The target is the alkyl hydroperoxide reductase C of Pseudomonadota.

Target sequence: MISIGNTIPDVTCEAYLPDGRIEPISLTHYRGRWLVLFFWPLDFTFVCPTEIRAYSDLSHDFDLSGAVLLGASVDSAHAHRAWVRHGLGAVKFPMLGDVSRSLAQGFGILADNGVAVRATFIVNPEGRVMSIAANDLNVGRSARETLRLLHALQSGELTACEWQPGQSFVAAA

Starting minibinder sequence: SSGMPADATFDEMAASFLARARVVLGGDEARIARLREILARVKESPRAEHAKRVYRESGTDEDVRDYIAMLESIDRNLAQ

Backbone model:
Amino acid sequence: MISIGNTIPDVTCEAYLPDGRIEPISLTHYRGRWLVLFFWPLDFTFVCPTEIRAYSDLSHDFDLSGAVLLGASVDSAHAHRAWVRHGLGAVKFPMLGDVSRSLAQGFGILADNGVAVRATFIVNPEGRVMSIAANDLNVGRSARETLRLLHALQSGELTACEWQPGQSFVAAA
Amino acid sequence: SSGMPADATFDEMAASFLARARVVLGGDEARIARLREILARVKESPRAEHAKRVYRESGTDEDVRDYIAMLESIDRNLAQ
Repeated sequence: MISIGNTIPDVTCEAYLPDGRIEPISLTHYRGRWLVLFFWPLDFTFVCPTEIRAYSDLSHDFDLSGAVLLGASVDSAHAHRAWVRHGLGAVKFPMLGDVSRSLAQGFGILADNGVAVRATFIVNPEGRVMSIAANDLNVGRSARETLRLLHALQSGELTACEWQPGQSFVAAA
Repeated sequence: SSGMPADATFDEMAASFLARARVVLGGDEARIARLREILARVKESPRAEHAKRVYRESGTDEDVRDYIAMLESIDRNLAQ
């Protein structure tokens, strides 16, 4: 697994975009901005849509916070488009098709069965990993917790346990 | 739409799809053979009726490319 402070890989994937197009996206294109990238194992599942829906519902909040939101699985951008059209419903962030597995490999989250681990990364404008979250199978991630972590990291301050945006910071000792 | 009737069998759907996939894939018989194997597995799975419904809506060559990708994704799911 990639470590906190490591630079993310320079990978380009075809992505299914919210406007319906399929276009290549390079991760280095987002230098200068915060990046939130989350992975799911496979498309066309009955259980995983809730996470994708939660991130899609918060896509405007991520944008207002100055962050780019991206999702990825090992399925192609064409599989993503089919899934959106025939089950998942509209998704408000780019869905990267990691067909080569280079993205999952570069983040160190490619499982032995050839799919991505359920993991979420927050990356700073210099391309360095600032937060990593991953859970065991059947434990859904909280997109709102990711947004909270993004705000804490963007502040550059010391935050107490259970900190929420708008609360005071801990004074440096 | 593909023009496939709602009461078509899975095998009738598969034959129609494979003919269109052959055109879209430029006669890549190795990929067609793999798609045939995938269809056999999908037919015996809980996904069979969903796959038939989506094919009925797959009217363009681009829809067929998406359908190919969907079948491959479903097959990976079945292997889990």

All structures and effects described here were predicted by computation, and none was measured.

The first variant, M70I, was predicted to bind far worse than the starting design, which remained the template. Met70, in the binder's fourth helix, had rested against the target's Phe44, whereas with isoleucine the complex could not be modelled reliably. Both residues are hydrophobic, so the spot may depend on methionine's slender, flexible shape.

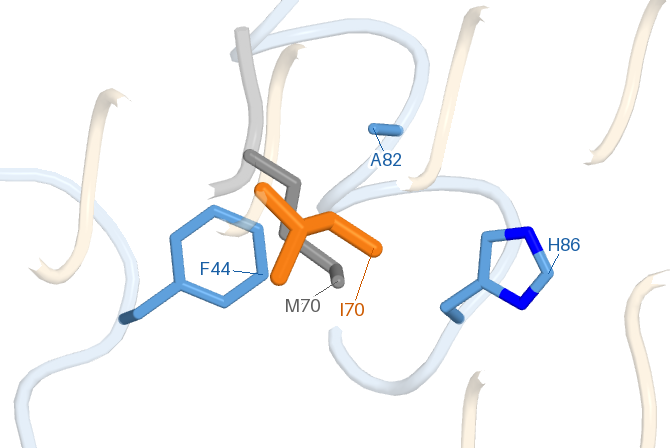
M70I beside the target's Phe44, Ala82 and His86, with the old side chain in gray, the new one in orange and target residues in blue. In every panel, a dashed line is a polar contact in that particular model; the discussion ignores those that don't recur across predictions.

D63E was predicted to be tolerated, with about the same binding, and was not adopted. Asp63 in helix 4 had formed a salt bridge with the target's Arg85, which the longer glutamate only grazed. A negative charge in the vicinity may have been enough without a close pairing.

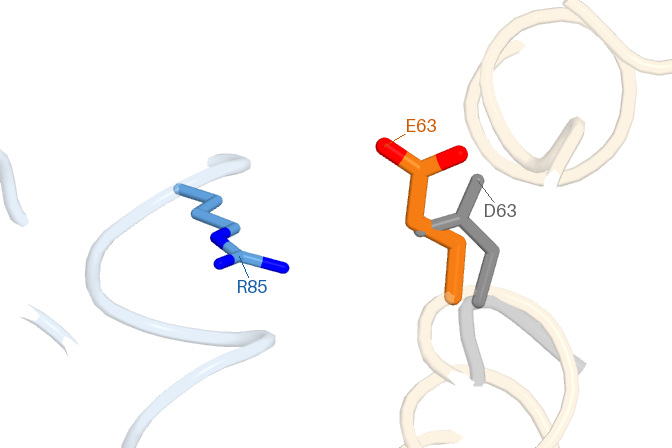
D63E and the target's Arg85.

With E62R+R65M, both in helix 4, predicted binding was much weaker, and the template stayed. The binder's Glu62 had lain against the target's Arg81 in a salt bridge, while its Arg65 had just brushed the target's His78. The variant had no dependable binding geometry. Placing a positive charge opposite Arg81 is a plausible cause, although the two edits were not separated.

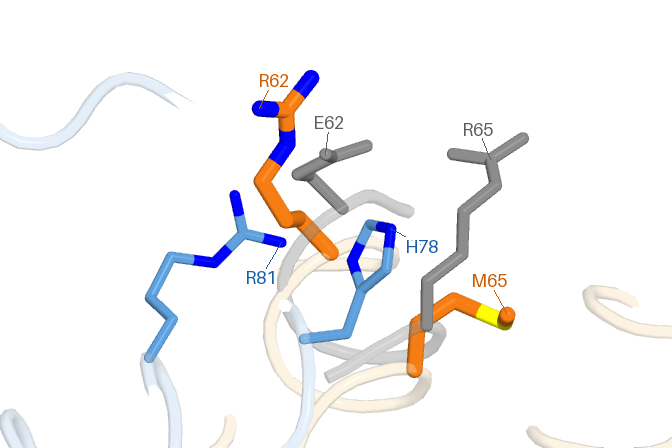
E62R+R65M with the target's His78 and Arg81.

E29A+R65I was predicted to bind better and became the template. Position 29, in helix 2, made no lasting contact with the target as either residue. At position 65, isoleucine settled against the target's His78, which arginine had hardly reached. A nonpolar side chain could suit the histidine ring and also remove positive charge near the target's arginines, but neither edit was tested alone.

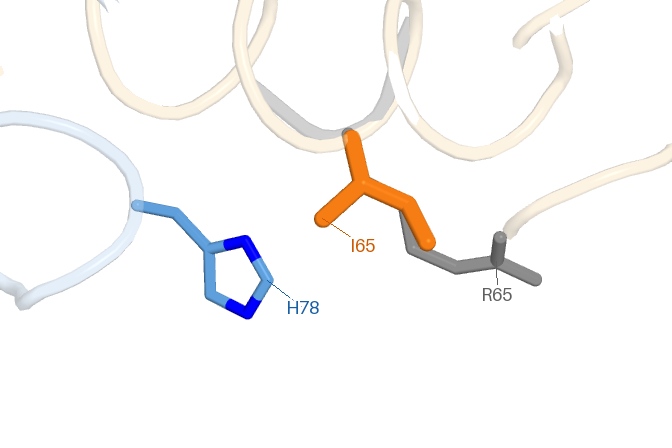
R65I and the target's His78.

A30E was predicted to diminish binding and was dropped. Neither alanine nor glutamate at this helix 2 position was in regular contact with the target, so the contacts do not explain the result.

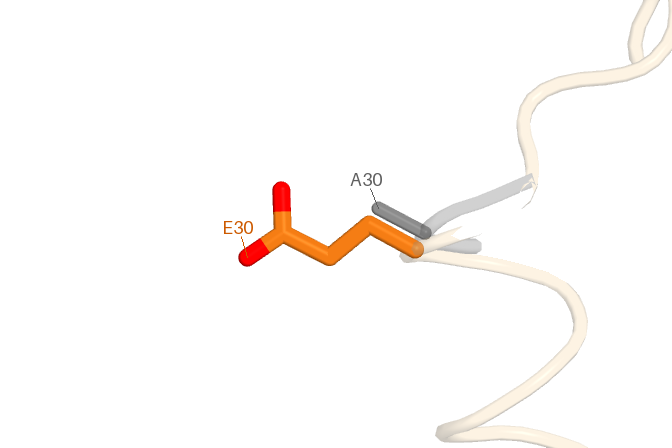
A30E, with no target residue close enough to be drawn.

Predicted binding was weaker for E62D, and the template kept Glu62. Glutamate had both leaned on the target's Arg81 and paired with its charge, while aspartate scarcely met it. Since the charge was unchanged, the extra reach of glutamate probably mattered.

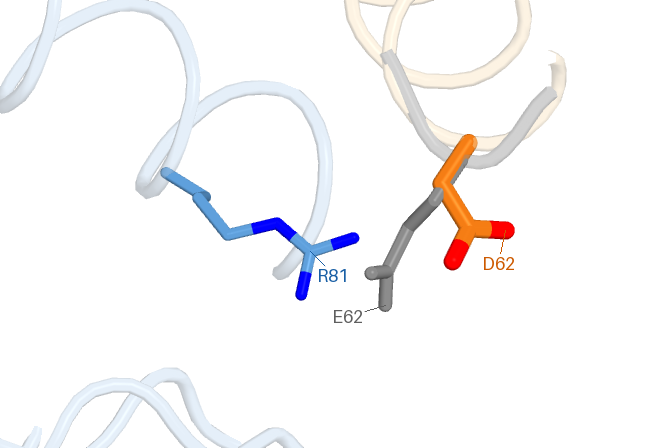
E62D and the target's Arg81.

D66L+N77T, both in helix 4, was predicted to be very damaging and was discarded. The binder's Asp66 had hydrogen-bonded to the target's His78 and formed salt bridges with its Arg81 and Arg85. Leucine lay against His78 and Arg81 but could make none of those bonds. Threonine at 77 stayed next to the target's Leu42 but lacked asparagine's hydrogen bond to the target's Asp43 backbone.

Elsewhere, the binder's Glu57 lost its hydrogen bond and packing with the target's His86, and Glu62 no longer lay along Arg81. The loss of polar pairings at both edited sites could account for the outcome, in unknown shares.

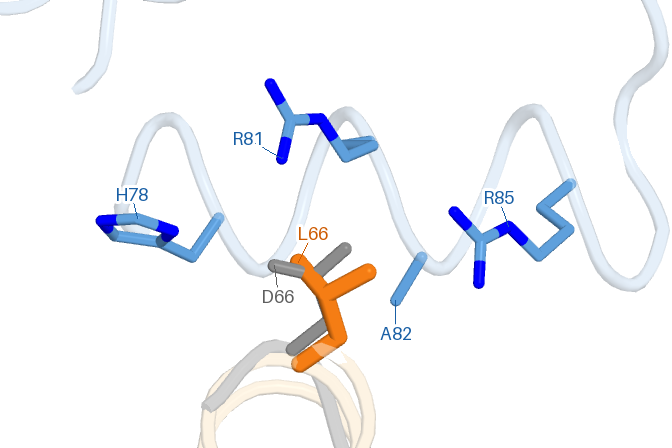
D66L among the target's His78, Arg81, Ala82 and Arg85.

R47K+E62S was predicted to bind far worse, leaving the template as it was. Arg47, in helix 3, had donated a hydrogen bond to the backbone of the target's Phe44, and Glu62 had paired with the target's Arg81. The variant could not be placed on the target with any certainty. Lysine may have missed the backbone bond, and serine cannot form a salt bridge, so either edit could have contributed.

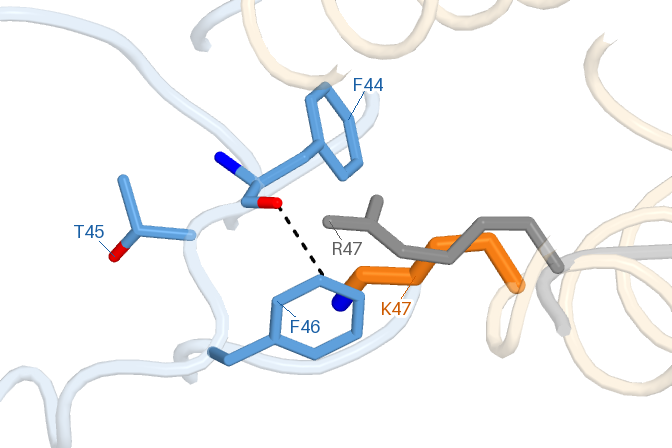
R47K near the target's Phe44, Thr45 and Phe46.

N77H was predicted to weaken binding and was not kept. Like asparagine, histidine touched the target's Leu42 and hydrogen-bonded to its Asp43 backbone, and it also reached the target's Phe44 and Thr45. However, the binder's Ile74 came away from Phe44 and its Gln80 from Leu42. The larger ring may have made its new contacts at the expense of its neighbours.

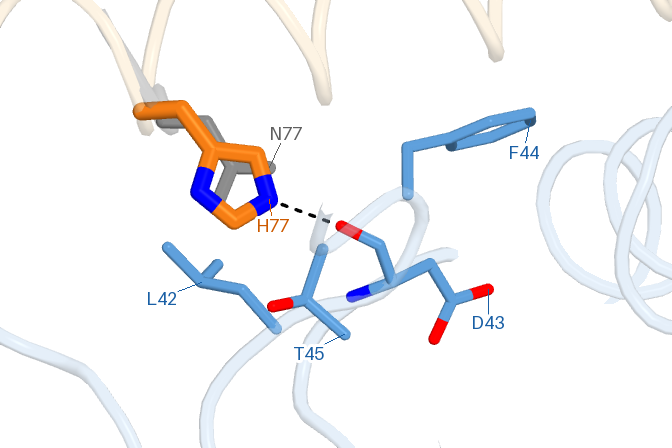
N77H with the target's Leu42, Asp43, Phe44 and Thr45.

For D63T+Q80P, predicted binding was far weaker, and both edits were left behind. In the template, Asp63 paired with the target's Arg85, and Gln80, the binder's last residue, touched the target's Leu42 and hydrogen-bonded to its Asn113. No trustworthy complex emerged for the variant. Threonine removed a charge and proline removed a hydrogen-bonding side chain, but their effects could not be told apart.

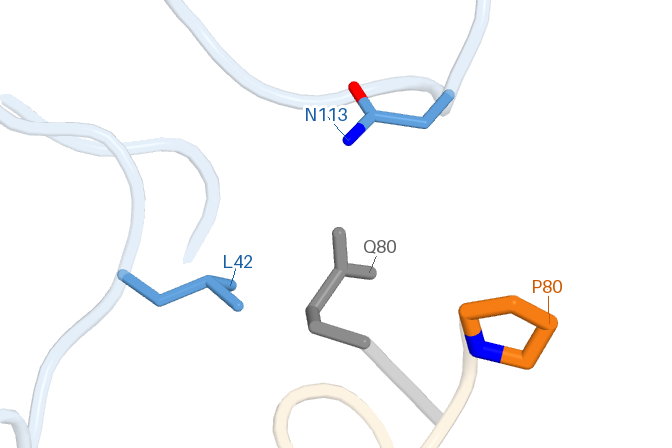
Q80P with the target's Leu42 and Asn113.

R47Y was predicted to boost binding and was carried forward in the new template. Tyrosine preserved arginine's hydrogen bond to the backbone of the target's Phe44 and added packing against the target's Phe44 and Phe46. The binder's His50 also gained contact with the target's His86, although its Ser73 lost a hydrogen bond to the target's Asp43 backbone. Tyrosine probably suited this loop by offering a hydroxyl for the backbone together with a ring for the phenylalanines.

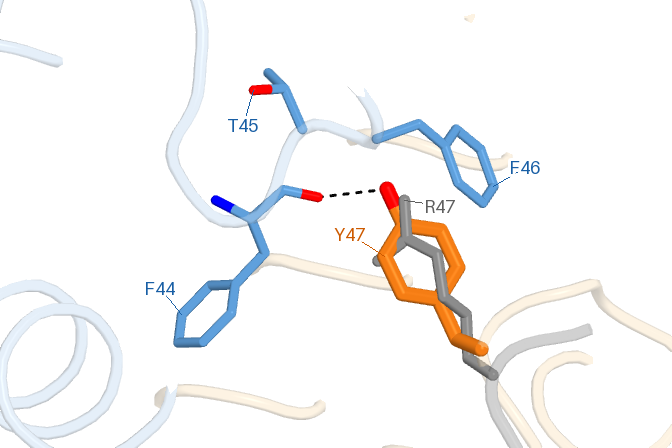
R47Y beside the target's Phe44, Thr45 and Phe46.

S73Y was predicted to be highly damaging, so the template retained Ser73. This small helix 4 residue sat against the target's Phe44 and hydrogen-bonded to its Asp75. With tyrosine, the binder's position on the target became uncertain, most likely because the ring was too large for the space.

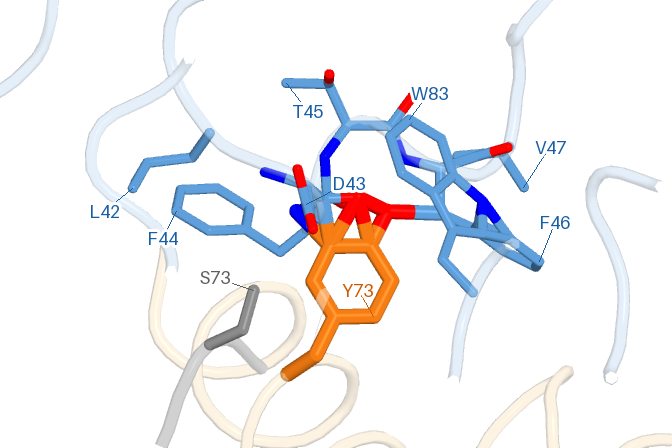
S73Y amid the target's Leu42, Asp43, Phe44, Thr45, Phe46, Val47 and Trp83.

D66S was predicted to bind much worse and was set aside. Serine hydrogen-bonded to the target's Arg81 and His78 backbone, but aspartate's salt bridges to the target's Arg81 and Arg85 were gone. New contacts appeared elsewhere: the binder's Asp63 paired with Arg81, its Met70 met the target's Ala82, and its Asn77 bonded to the target's Phe44 backbone. These apparently did not make up for the missing charge at 66, which the earlier leucine variant had also lacked.

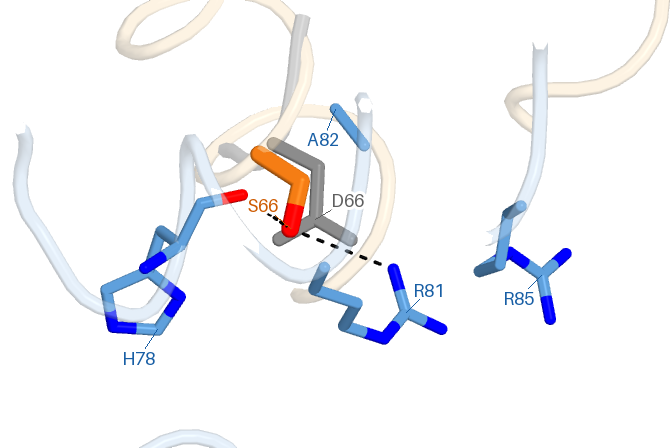
D66S among the target's His78, Arg81, Ala82 and Arg85.

D63Y was predicted to diminish binding sharply, and Asp63 stayed. The tyrosine ring lay against the target's Arg85 in place of the salt bridge, and the binder's Glu57 lost its packing against the target's His86. Given that glutamate had been tolerated here with little contact, the loss of negative charge or the added bulk is a likelier cause than the loss of the close pairing itself.

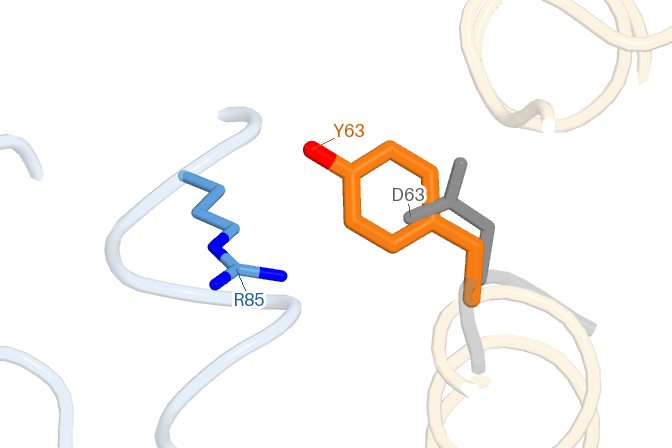
D63Y and the target's Arg85.

Predicted binding was stronger with H50F, which joined the template. His50, in helix 3, had touched only the target's His86. Phenylalanine held that contact and extended to the target's Phe44. The more hydrophobic ring probably helped by covering more of this aromatic patch, a helical turn from the binder's Tyr47.

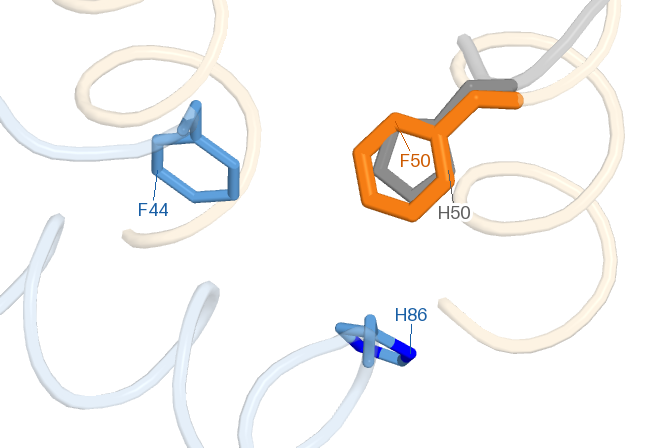
H50F with the target's Phe44 and His86.

A69V was predicted to bind far worse and was not taken up. In helix 4, valine touched the target's His78 and Ala79, just as alanine had. Yet the binder's Phe50 and Glu57 lost their packing against the target's His86, and Glu62 its packing against the target's Arg81. This suggests that even a little extra bulk at a close-fitting spot shifted the binder.

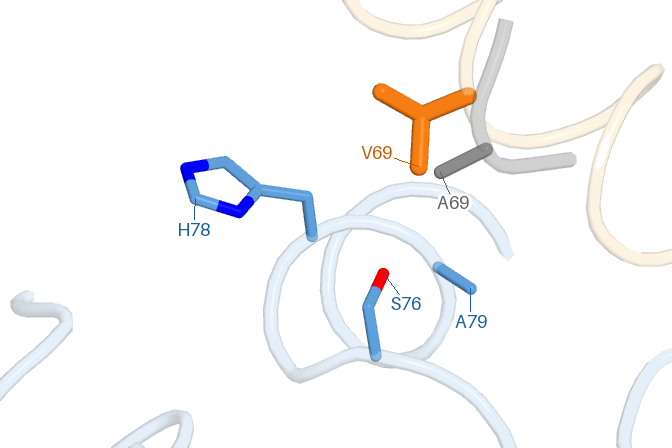
A69V near the target's Ser76, His78 and Ala79.

M70W was predicted to be severely damaging, and the template was unchanged. Methionine's contact with the target's Phe44 gave way to a complex with no well-defined arrangement. Together with the isoleucine variant, this implied that neither a branched side chain nor a large rigid one fits where the flexible methionine does.

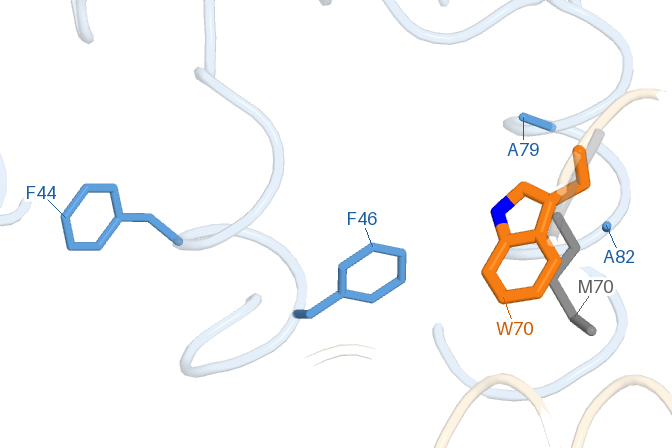
M70W with the target's Phe44, Phe46, Ala79 and Ala82.

P46E left predicted binding essentially unchanged, and Pro46 was retained. Proline and glutamate, in the loop before helix 3, both rested against the target's Phe46. This contact seemed to make few demands on the side chain.

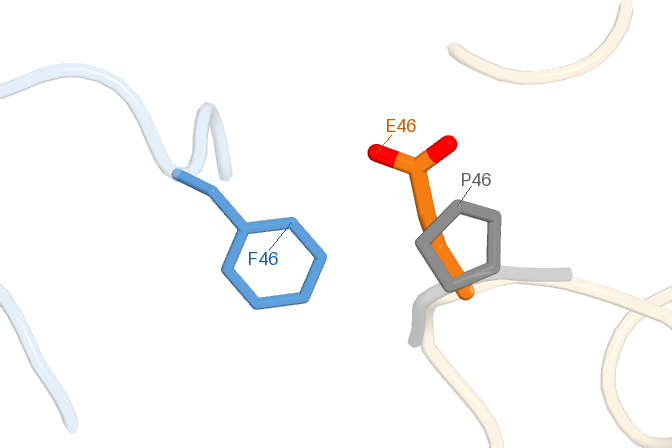
P46E and the target's Phe46.

The best design overall was the last template, E29A+R47Y+H50F+R65I. It was predicted to bind far better than the starting design, with a confidently modelled interface.

Final sequence: SSGMPADATFDEMAASFLARARVVLGGDAARIARLREILARVKESPYAEFAKRVYRESGTDEDVIDYIAMLESIDRNLAQ

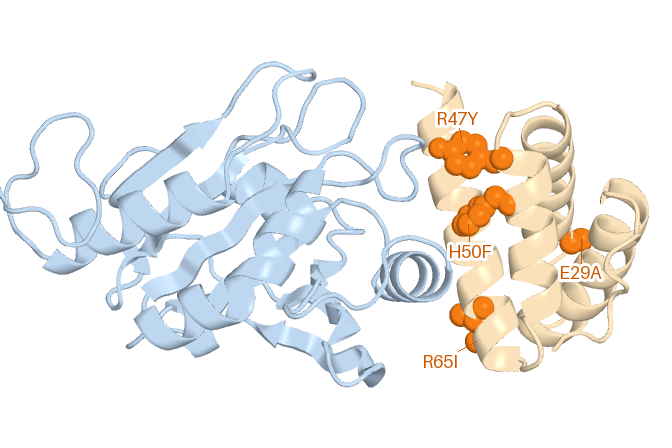
The whole final complex, with the target in pale blue, the binder in pale orange and the side chains that differ from the start as orange spheres.

Against this target, the predictions favored aromatic side chains on the binder's helix 3: tyrosine at 47, to meet the target's Phe44 and Phe46 while keeping a backbone hydrogen bond, and phenylalanine at 50, to span the target's Phe44 and His86. Opposite the target's Arg81 and Arg85 they favored acids, with the longer glutamate at 62, aspartate or glutamate at 63 and aspartate at 66. Isoleucine at 65 appeared to suit the target's His78, although it was only tried together with E29A.

Along the rest of helix 4, the predictions favored a close fit: small residues at 69 and 73, flexible methionine at 70, and asparagine at 77 for the target's Asp43 backbone. The binder's Val54 and Glu57 against the target's His86, Ile74 against Phe44, Arg76 against Leu42 and Asp75, and Gln80 against Leu42 and Asn113 completed the modelled interface, but none was varied on its own. The changes to avoid, going by the predictions, were removing the acids that face the arginines, shortening Glu62, and adding bulk or branching at 69, 70, 73 or 77.